Client: The target is an SMI1/KNR4 family protein from Lachnospiraceae: MSIEWKYKIDLVDGAIANVSNKYGVKIPEDLVKLLEKANGATPSKTKFMVKVDEKLLGAILSFNPEEREADSFDTAMMMNFDKNILPFGIDPFGNYICYNVNSGHIVFFDHEENATIDIAENLKDFINMLYE

The starting minibinder is: MIDVEEVLRLARERFADVIEEYADDPEVLFSLAVRDADGEVLVFRFPPGGEPELVPVGEPVRGVLLVEVAVEYRSEDYTFSLRAFRRR

Computed backbone of the complex, before any changes:
């Protein structure tokens, strides 16, 4: 794998089931596989383009309950996203990178503008577009 | 290249009211992100009244349960984002 994940926080047993039950959502299997390697982690490649704008993936959110060592999915869900939008990444400015579970697309949520922008057609493509 | 002295001065000026709001709160940690026109990013962390420390982008904020405040300032040269975290 060309990307390295630093500061991973191992998922606790039942973490995915817990968030699924708590929020009434299903976490897509490809996202679960990413979290098994990268829950709460910082990528070695942080940059991606959205049109002409360079954006950052600062970290993958931690899906553990009561997370204290990383930005968490629980905190991000306080943003009251649409039901089909699952935050899984954050940038240093408090913007979220999200999974649209209806389309499979990855979207950028700008919390200051309260708006989303399409990034990639799927999670694999999103990870592969990251650069140093 | 971001001029660290300049951006810290501007951030202190622009966010003075937010920083002062928490000046006596030992449980608060600020995280300041700055982006210049070329897309370069620096992240700083500091307690109220403390000196900003440069940290790697994506460095976790440990012990955090809540985000108390998130504010942004944009100029021609820089975008600033200040987040205030409360520790338990």
């Amino acid at each position: 794998m060309s990307i390295e994940w630093k500061y991973k926080i191992d998922l606790v047993d039942g973490a995915i089931a817990n968030v699924s039950n708590k929020y009434g959502v299903k976490i897509p299997e490809d996202l679960v596989k990413l979290l098994e390697k990268a829950n709460g982690a910082t990528p070695s490649k942080t940059k991606f383009m959205v049109k002409v704008d360079e954006k950052l993936l600062g970290a993958i959110l931690s899906f553990n309950p009561e997370e204290r060592e990383a930005d968490s999915f629980d905190t991000a869900m306080m943003m009251n996203f649409d039901k089909n939008i699952l935050p899984f990444g954050i940038d240093p400015f408090g913007n979220y990178i999200c999974y649209n579970v209806n389309s499979g697309h990855i979207v950028f949520f700008d919390h200051e503008e309260n708006a989303t922008i399409d990034i990639a057609e799927n999670l694999k493509d999103f990870i592969n577009m990251l650069y140093e | 290249m971001i001029d660290v002295e300049e951006v810290l001065r501007l951030a202190r000026e622009r966010f003075a009211d937010v920083i002062e709001e928490y000046a006596d709160d030992p449980e608060v940690l600020f995280s300041l992100a700055v982006r210049d026109a070329d897309g370069e990013v620096l992240v700083f962390r500091f307690p109220p009244g403390g000196e900003p420390e440069l940290v790697p982008v994506g460095e976790p904020v440990r012990g955090v349960l809540l985000v108390e405040v998130a504010v942004e300032y944009r100029s021609e040269d820089y975008t600033f984002s200040l987040r205030a975290f409360r520790r338990r």

Consultant: Every structure and outcome here comes from computational prediction, and none from an experiment.

Client: The first trial is p.Ala33Leu. The binder's Ala33 rests against the target's Pro92 and Phe93. What happens?

Consultant: The mutation is predicted to destabilize the complex severely. The variant has no reliable placement on the target, so I can only infer that leucine is too bulky for the space.

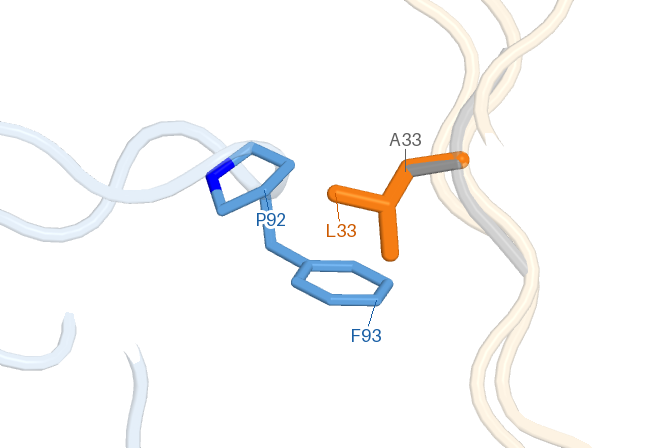
p.Ala33Leu overlaid on the earlier pose by target Pro92 and Phe93, with the old side chain gray, the new one orange and target residues blue. Each close-up shows one of several predicted models, with close polar atoms joined by dashes; the text follows the consensus of the predictions, so the two can differ.

Client: And p.Val43Leu? That binder valine also touches target Pro92.

Consultant: It ranks lower, and its binding mode is uncertain. Leucine is just as hydrophobic, but valine is shorter and better suited to a strand, which may matter here.

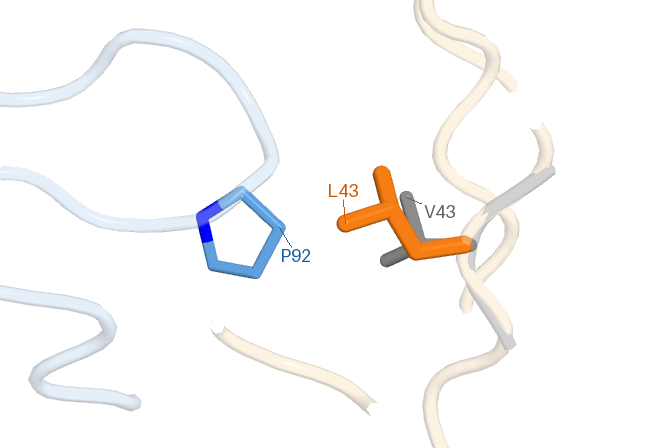
p.Val43Leu overlaid on the earlier pose, beside target Pro92.

Client: What about p.Arg62Lys with p.Arg83Met? Binder Arg62 grazes target Arg68 and Glu69, while Arg83 forms a salt bridge with target Asp71.

Consultant: Predicted binding is weaker, with no dependable pose. Methionine cannot make that salt bridge, a plausible cost, but the lysine may contribute too.

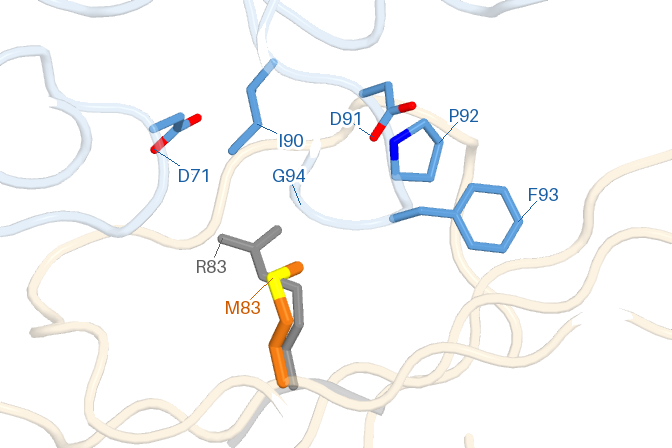
p.Arg83Met with target Asp71 and the stretch from Ile90 to Gly94.

Client: Next is p.Val64Tyr, where the binder's backbone hydrogen-bonds to that of target Arg68.

Consultant: This ranks far higher and becomes the incumbent. Tyr64 makes backbone hydrogen bonds with target Glu69 and Ala70, and binder Gly63 lets go of Arg68. Binder Val61 now meets Ala70, while Arg62 reaches the target's Tyr7 backbone and Ile9. The benefit probably comes from the whole segment settling differently, rather than from a direct contact of the ring.

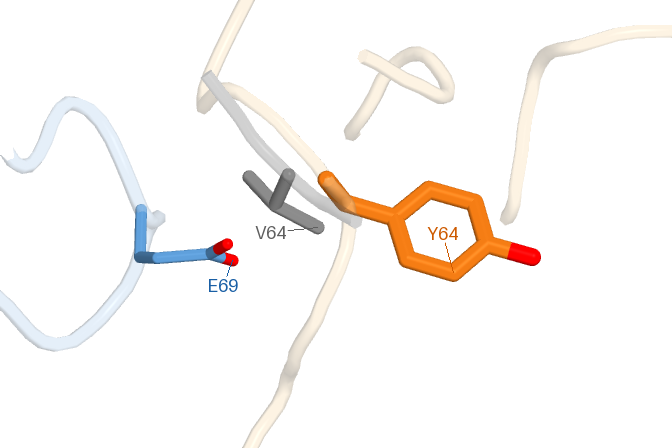
p.Val64Tyr beside target Glu69.

Client: How does p.Phe85Ile fare? In the incumbent, Phe85 lies against target Ala70.

Consultant: Predicted binding is much weaker. Isoleucine hardly reaches Ala70, and the contacts just gained by binder Val61 and Arg62 disappear. The larger ring may hold this region in position.

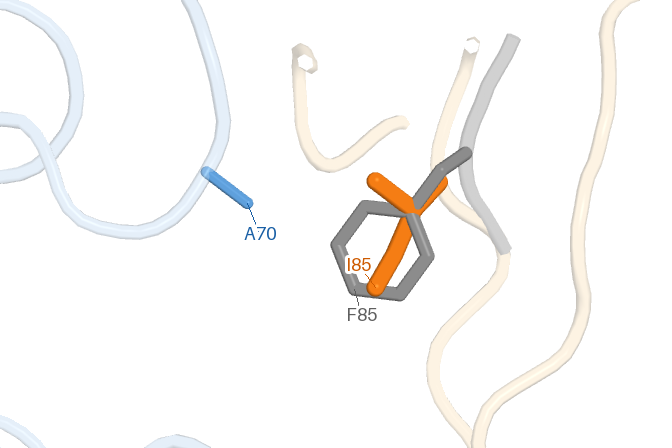
p.Phe85Ile beside target Ala70.

Client: Take p.Arg62Phe. Binder Arg62 hydrogen-bonds to the backbone of target Tyr7 and Gly40, and leans on Tyr7 and Ile9.

Consultant: The ranking falls sharply, and no trustworthy pose emerges. Phenylalanine offers nonpolar surface but has no side-chain donors for backbone carbonyls, which likely explains the loss.

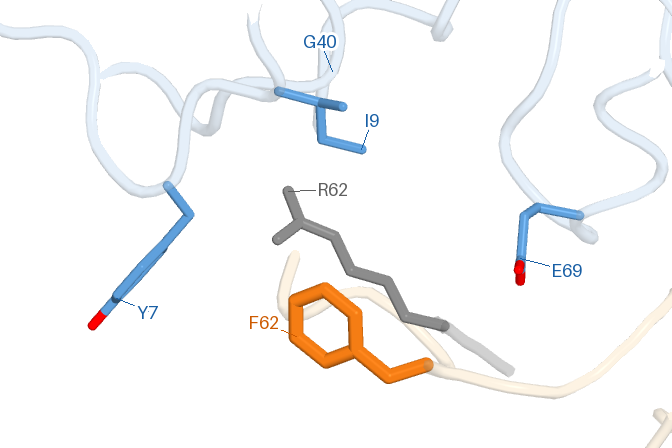
p.Arg62Phe overlaid on the earlier pose, with target Tyr7, Ile9, Gly40 and Glu69.

Client: Now p.Val61Leu with p.Val69Leu. Binder Val61 touches target Ala70 and has a backbone hydrogen bond to Asp71; binder Val69 only brushes target His111.

Consultant: Together they are predicted to stabilize the complex greatly, and both carry forward. Neither leucine keeps a steady contact with the target. Binder Arg83 gains one with target Gly94, while Arg62 stops leaning on Tyr7. These changes don't explain so large a gain, and neither mutation can be credited alone.

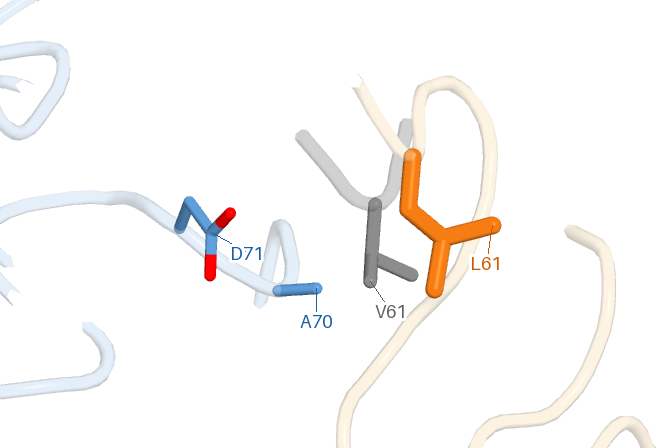
p.Val61Leu near target Ala70 and Asp71.

Client: What does p.Arg35Gln do? The binder's Arg35 lies on target Phe93.

Consultant: It ranks below the incumbent. Glutamine keeps the Phe93 contact and adds a hydrogen bond to the backbone of target Glu54, but binder Glu72 leaves target His111 and approaches the like-charged Asp110. Arginine's positive charge may simply suit this acidic target better.

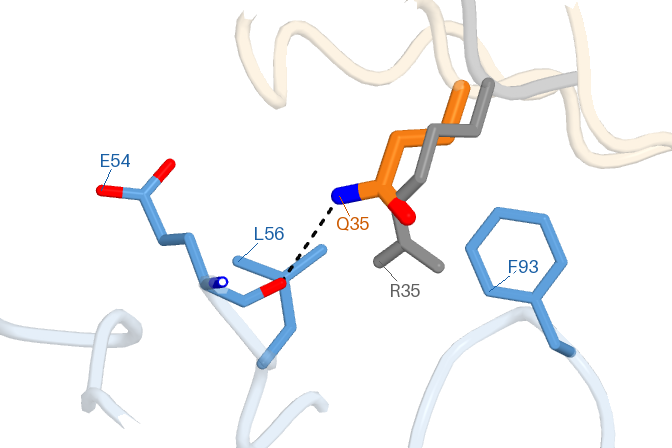
p.Arg35Gln with target Glu54, Leu56 and Phe93.

Client: Consider p.Pro60Ile with p.Ser81Glu. Binder Pro60 sits against target Tyr7, and Ser81 touches target Phe93 and hydrogen-bonds to its backbone.

Consultant: The pair is predicted to destabilize the complex markedly. Ile60 contacts target Ala59 instead of Tyr7. Glu81 still touches Phe93, but loses the hydrogen bond and brings negative charge near target Glu112. Binder Tyr64 also loses its backbone bond to Ala70. Either mutation could be responsible.

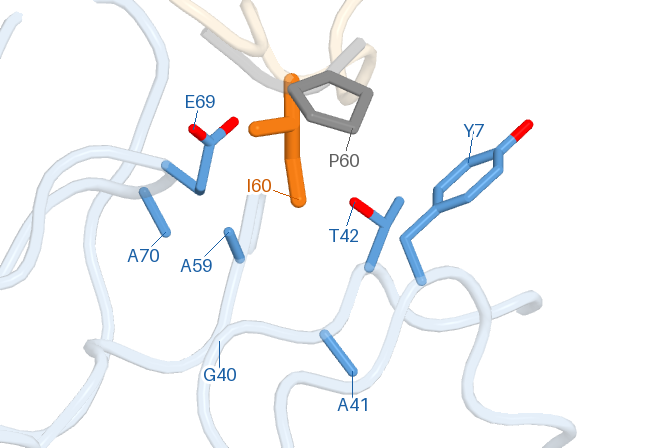
p.Pro60Ile among target residues including Tyr7, Thr42 and Ala59.

Client: And p.Tyr64Leu with p.Leu66Gln? Binder Tyr64 pairs its backbone with target Ala70, and Leu66 contacts Thr75 in a target helix.

Consultant: They rank far lower. Leu64 preserves the backbone pairing, but Gln66 leaves Thr75 and only skims Ala70. Binder Arg62 loses its hydrogen bonds to Tyr7 and Gly40, despite new contacts from binder Val57 and Leu61. The backbone pairing alone seems insufficient, though I can't separate the two mutations.

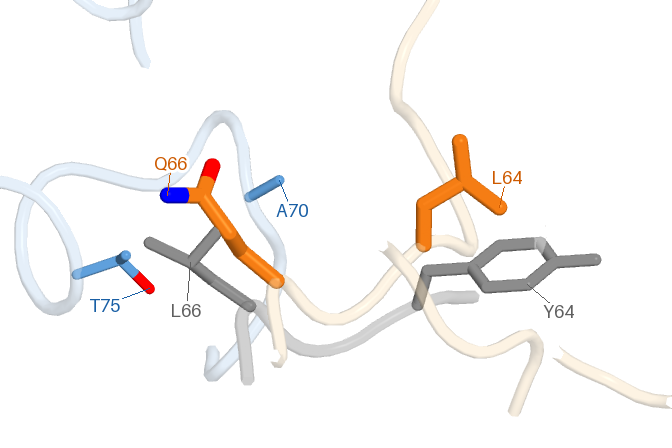
p.Tyr64Leu and p.Leu66Gln with target Ala70 and Thr75.

Client: What about p.Ser81Tyr by itself, replacing the serine that touches and hydrogen-bonds to target Phe93?

Consultant: Predicted binding weakens greatly. Tyrosine spreads over target Phe93, Gly94 and His111, but the hydrogen bond goes. So do the contacts of binder Leu66 with Thr75, Glu72 with His111 and Arg83 with Gly94. The ring probably pushes its neighbors off the target.

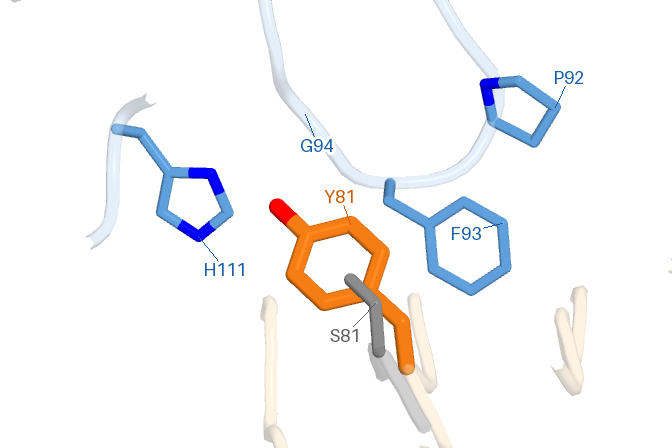
p.Ser81Tyr with target Pro92, Phe93, Gly94 and His111.

Client: Then there is p.Arg35Trp with p.Val57Arg. Binder Arg35 contacts target Phe93, and Val57 lightly touches target Leu56 and Pro92.

Consultant: This variant ranks well below the incumbent, by a large margin, and cannot be placed reliably. Tryptophan may crowd Phe93, or arginine may fit poorly beside two nonpolar residues; the trial doesn't distinguish them.

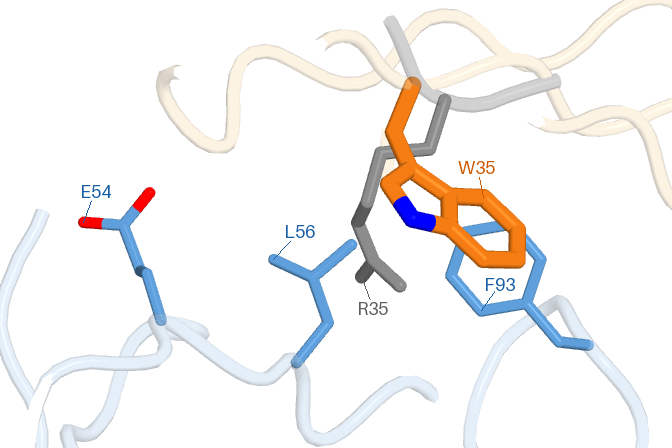
p.Arg35Trp with target Glu54, Leu56 and Phe93.

Client: How about p.Leu65Gln? The binder's Leu65 rests on target Arg68.

Consultant: Predicted binding is stronger, making this the new incumbent. Gln65 only grazes Arg68 and Ala70, but binder Val57 settles onto target Pro92 and Arg83 hydrogen-bonds to that proline's backbone. A polar residue may be more comfortable beside this charged loop, allowing a closer fit elsewhere.

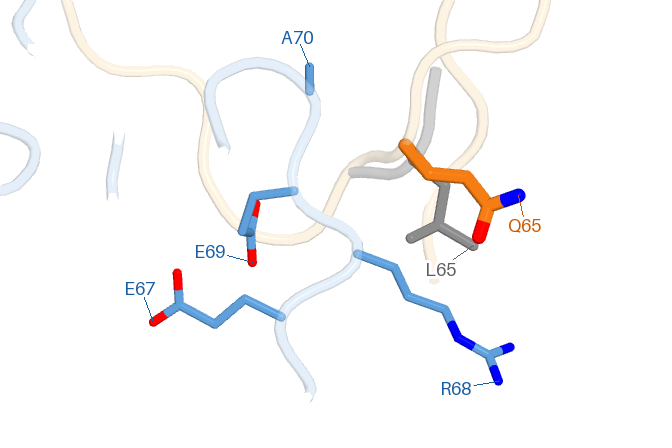
p.Leu65Gln beside the target loop from Glu67 to Ala70.

Client: Next, p.Arg88Gln. The binder's Arg88 has a salt bridge with target Glu69.

Consultant: The ranking is essentially unchanged, so the incumbent stays. Glutamine hydrogen-bonds to Glu69, and binder Leu66 picks up a contact with Ala70. A neutral polar partner appears adequate here.

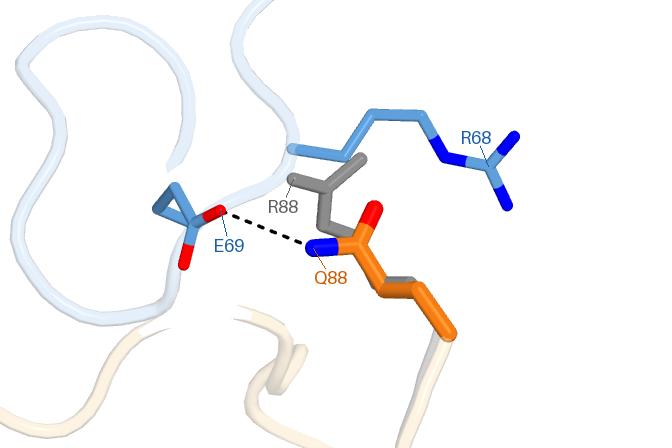
p.Arg88Gln with target Arg68 and Glu69.

Client: What comes of p.Pro60Tyr with p.Leu66Met? Those binder residues touch target Tyr7 and Thr75, respectively.

Consultant: A large destabilization is predicted. Tyr60 shifts to target Gly58, and Met66 has no lasting contact. The backbone bonds from binder Gly63 to Glu69 and Tyr64 to Ala70 vanish, and Arg88 ends up near the like-charged target Arg68. Proline's rigidity may help shape the loop, but the methionine could also be the cause.

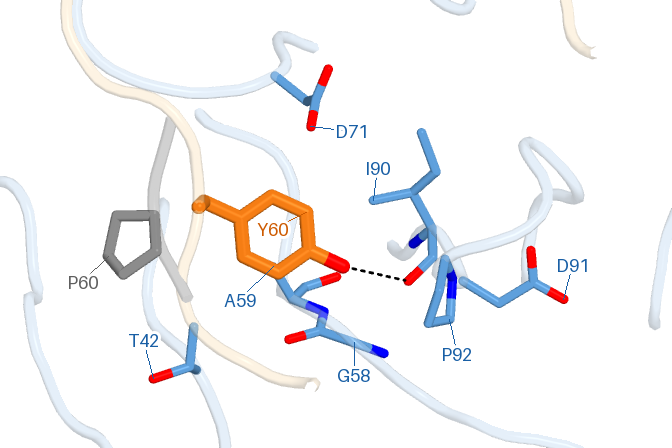
p.Pro60Tyr among target residues including Thr42, Gly58 and Ala59.

Client: And p.Ala70Pro, in the binder? That loop alanine makes only glancing contact with target Phe93.

Consultant: Predicted binding is about the same, and the mutation isn't kept. Proline contacts target Gly94 and His111, while binder Glu72 comes near the like-charged Asp110. The two effects may cancel, or both may be minor.

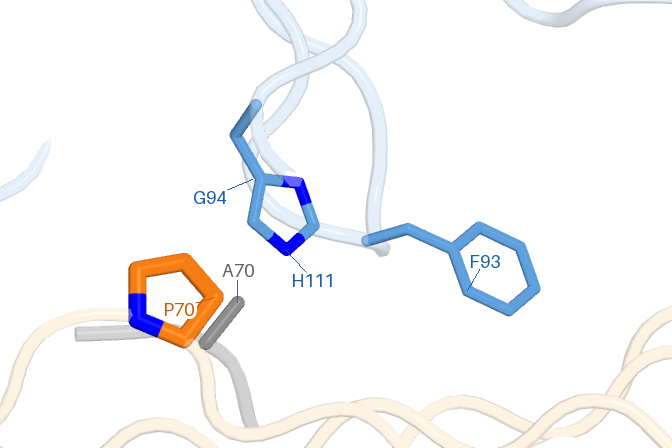
p.Ala70Pro with target Phe93, Gly94 and His111.

Client: What of p.Ser81Met? The incumbent's serine still touches target Phe93 and bonds to its backbone.

Consultant: It ranks much lower. Methionine keeps the touch without the hydrogen bond. Binder Leu69 gains target His111 and Arg74 forms a salt bridge with Glu112, but Val57 loses Pro92 and Leu66 loses Thr75. Glutamate, tyrosine and methionine all lose the same bond, suggesting this site needs a small hydrogen-bond donor.

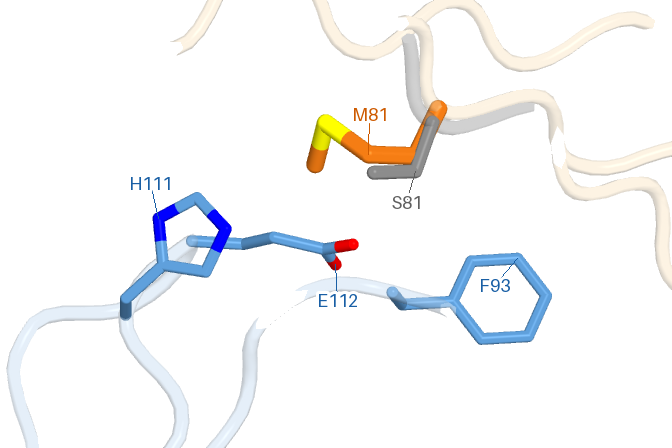
p.Ser81Met with target Phe93, His111 and Glu112.

Client: Now p.Ala33Ser with p.Arg62Gln. Binder Ala33 meets target Pro92 and Phe93; Arg62 touches target Ile9 and bonds to the backbone of Tyr7 and Gly40.

Consultant: Predicted binding is far weaker, and the pose is unresolved. Serine puts a hydroxyl against a nonpolar patch, and glutamine lacks arginine's reach and charge. Either might account for it.

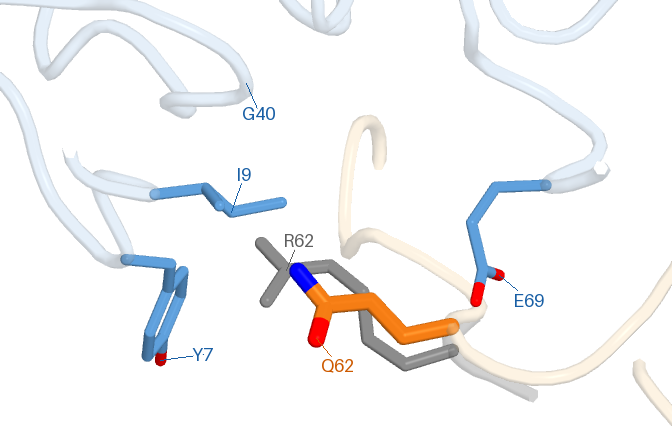
p.Arg62Gln overlaid on the earlier pose, with target Tyr7, Ile9, Gly40 and Glu69.

Client: How does p.Gly63Pro do? Binder Gly63 makes a backbone hydrogen bond to target Glu69.

Consultant: It is predicted to destabilize the complex substantially. Pro63 merely brushes target Arg68. Binder Arg88 loses its salt bridge with Glu69, and Arg83 its bond to Pro92. Proline lacks a backbone NH and restricts the chain, so it probably cannot reproduce glycine's turn.

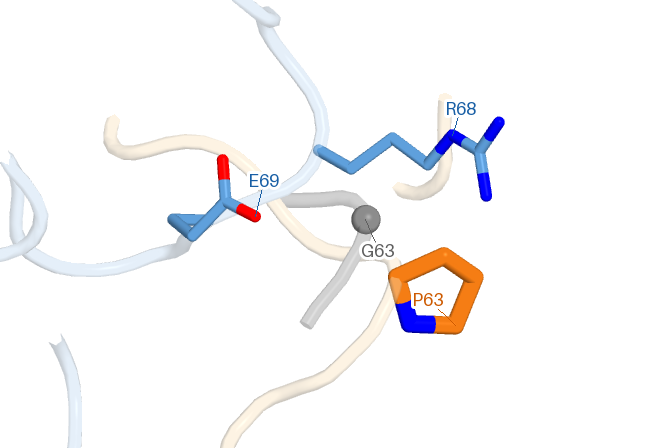
p.Gly63Pro with target Arg68 and Glu69.

Client: Which design is best overall?

Consultant: The one carrying p.Val61Leu, p.Val64Tyr, p.Leu65Gln and p.Val69Leu. It ranks far above the start, and its interface is predicted with confidence: MIDVEEVLRLARERFADVIEEYADDPEVLFSLAVRDADGEVLVFRFPPGGEPELVPVGEPLRGYQLVELAVEYRSEDYTFSLRAFRRR

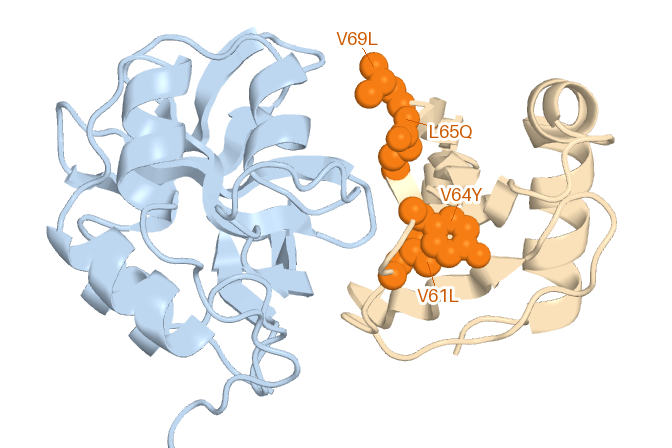
The whole final complex, with the target pale blue, the binder pale orange and side chains that differ from the start as orange spheres.

Client: So what does this target want from a binder?

Consultant: The predictions favor a close fit over the target's Leu56, Pro92 and Phe93, using compact nonpolar residues: the binder's Ala33, Val41, Val43 and Val57. Arg35 lies on Phe93, while Ser81 and Arg83 hydrogen-bond to the backbone of Phe93 and Pro92. Extra bulk at binder positions 33, 43 and 81 is disfavored.

They also favor a binder segment that follows the target's loops, with arginine at 62 reaching the Tyr7 and Gly40 backbone, glycine at 63 bonding to Glu69, and tyrosine at 64 pairing with Ala70. Binder position 65 does better with glutamine than leucine, and 85 with an aromatic ring against Ala70. Pro60 on Tyr7 and Leu66 on Thr75 look worth keeping, and the leucines at 61 and 69 look helpful, though all four were changed only in pairs. Binder positions 70 and 88 tolerate the substitutions tried.

Above all, the predictions argue against trading hydrogen bonds to the target's backbone for larger side chains, even when those add contacts.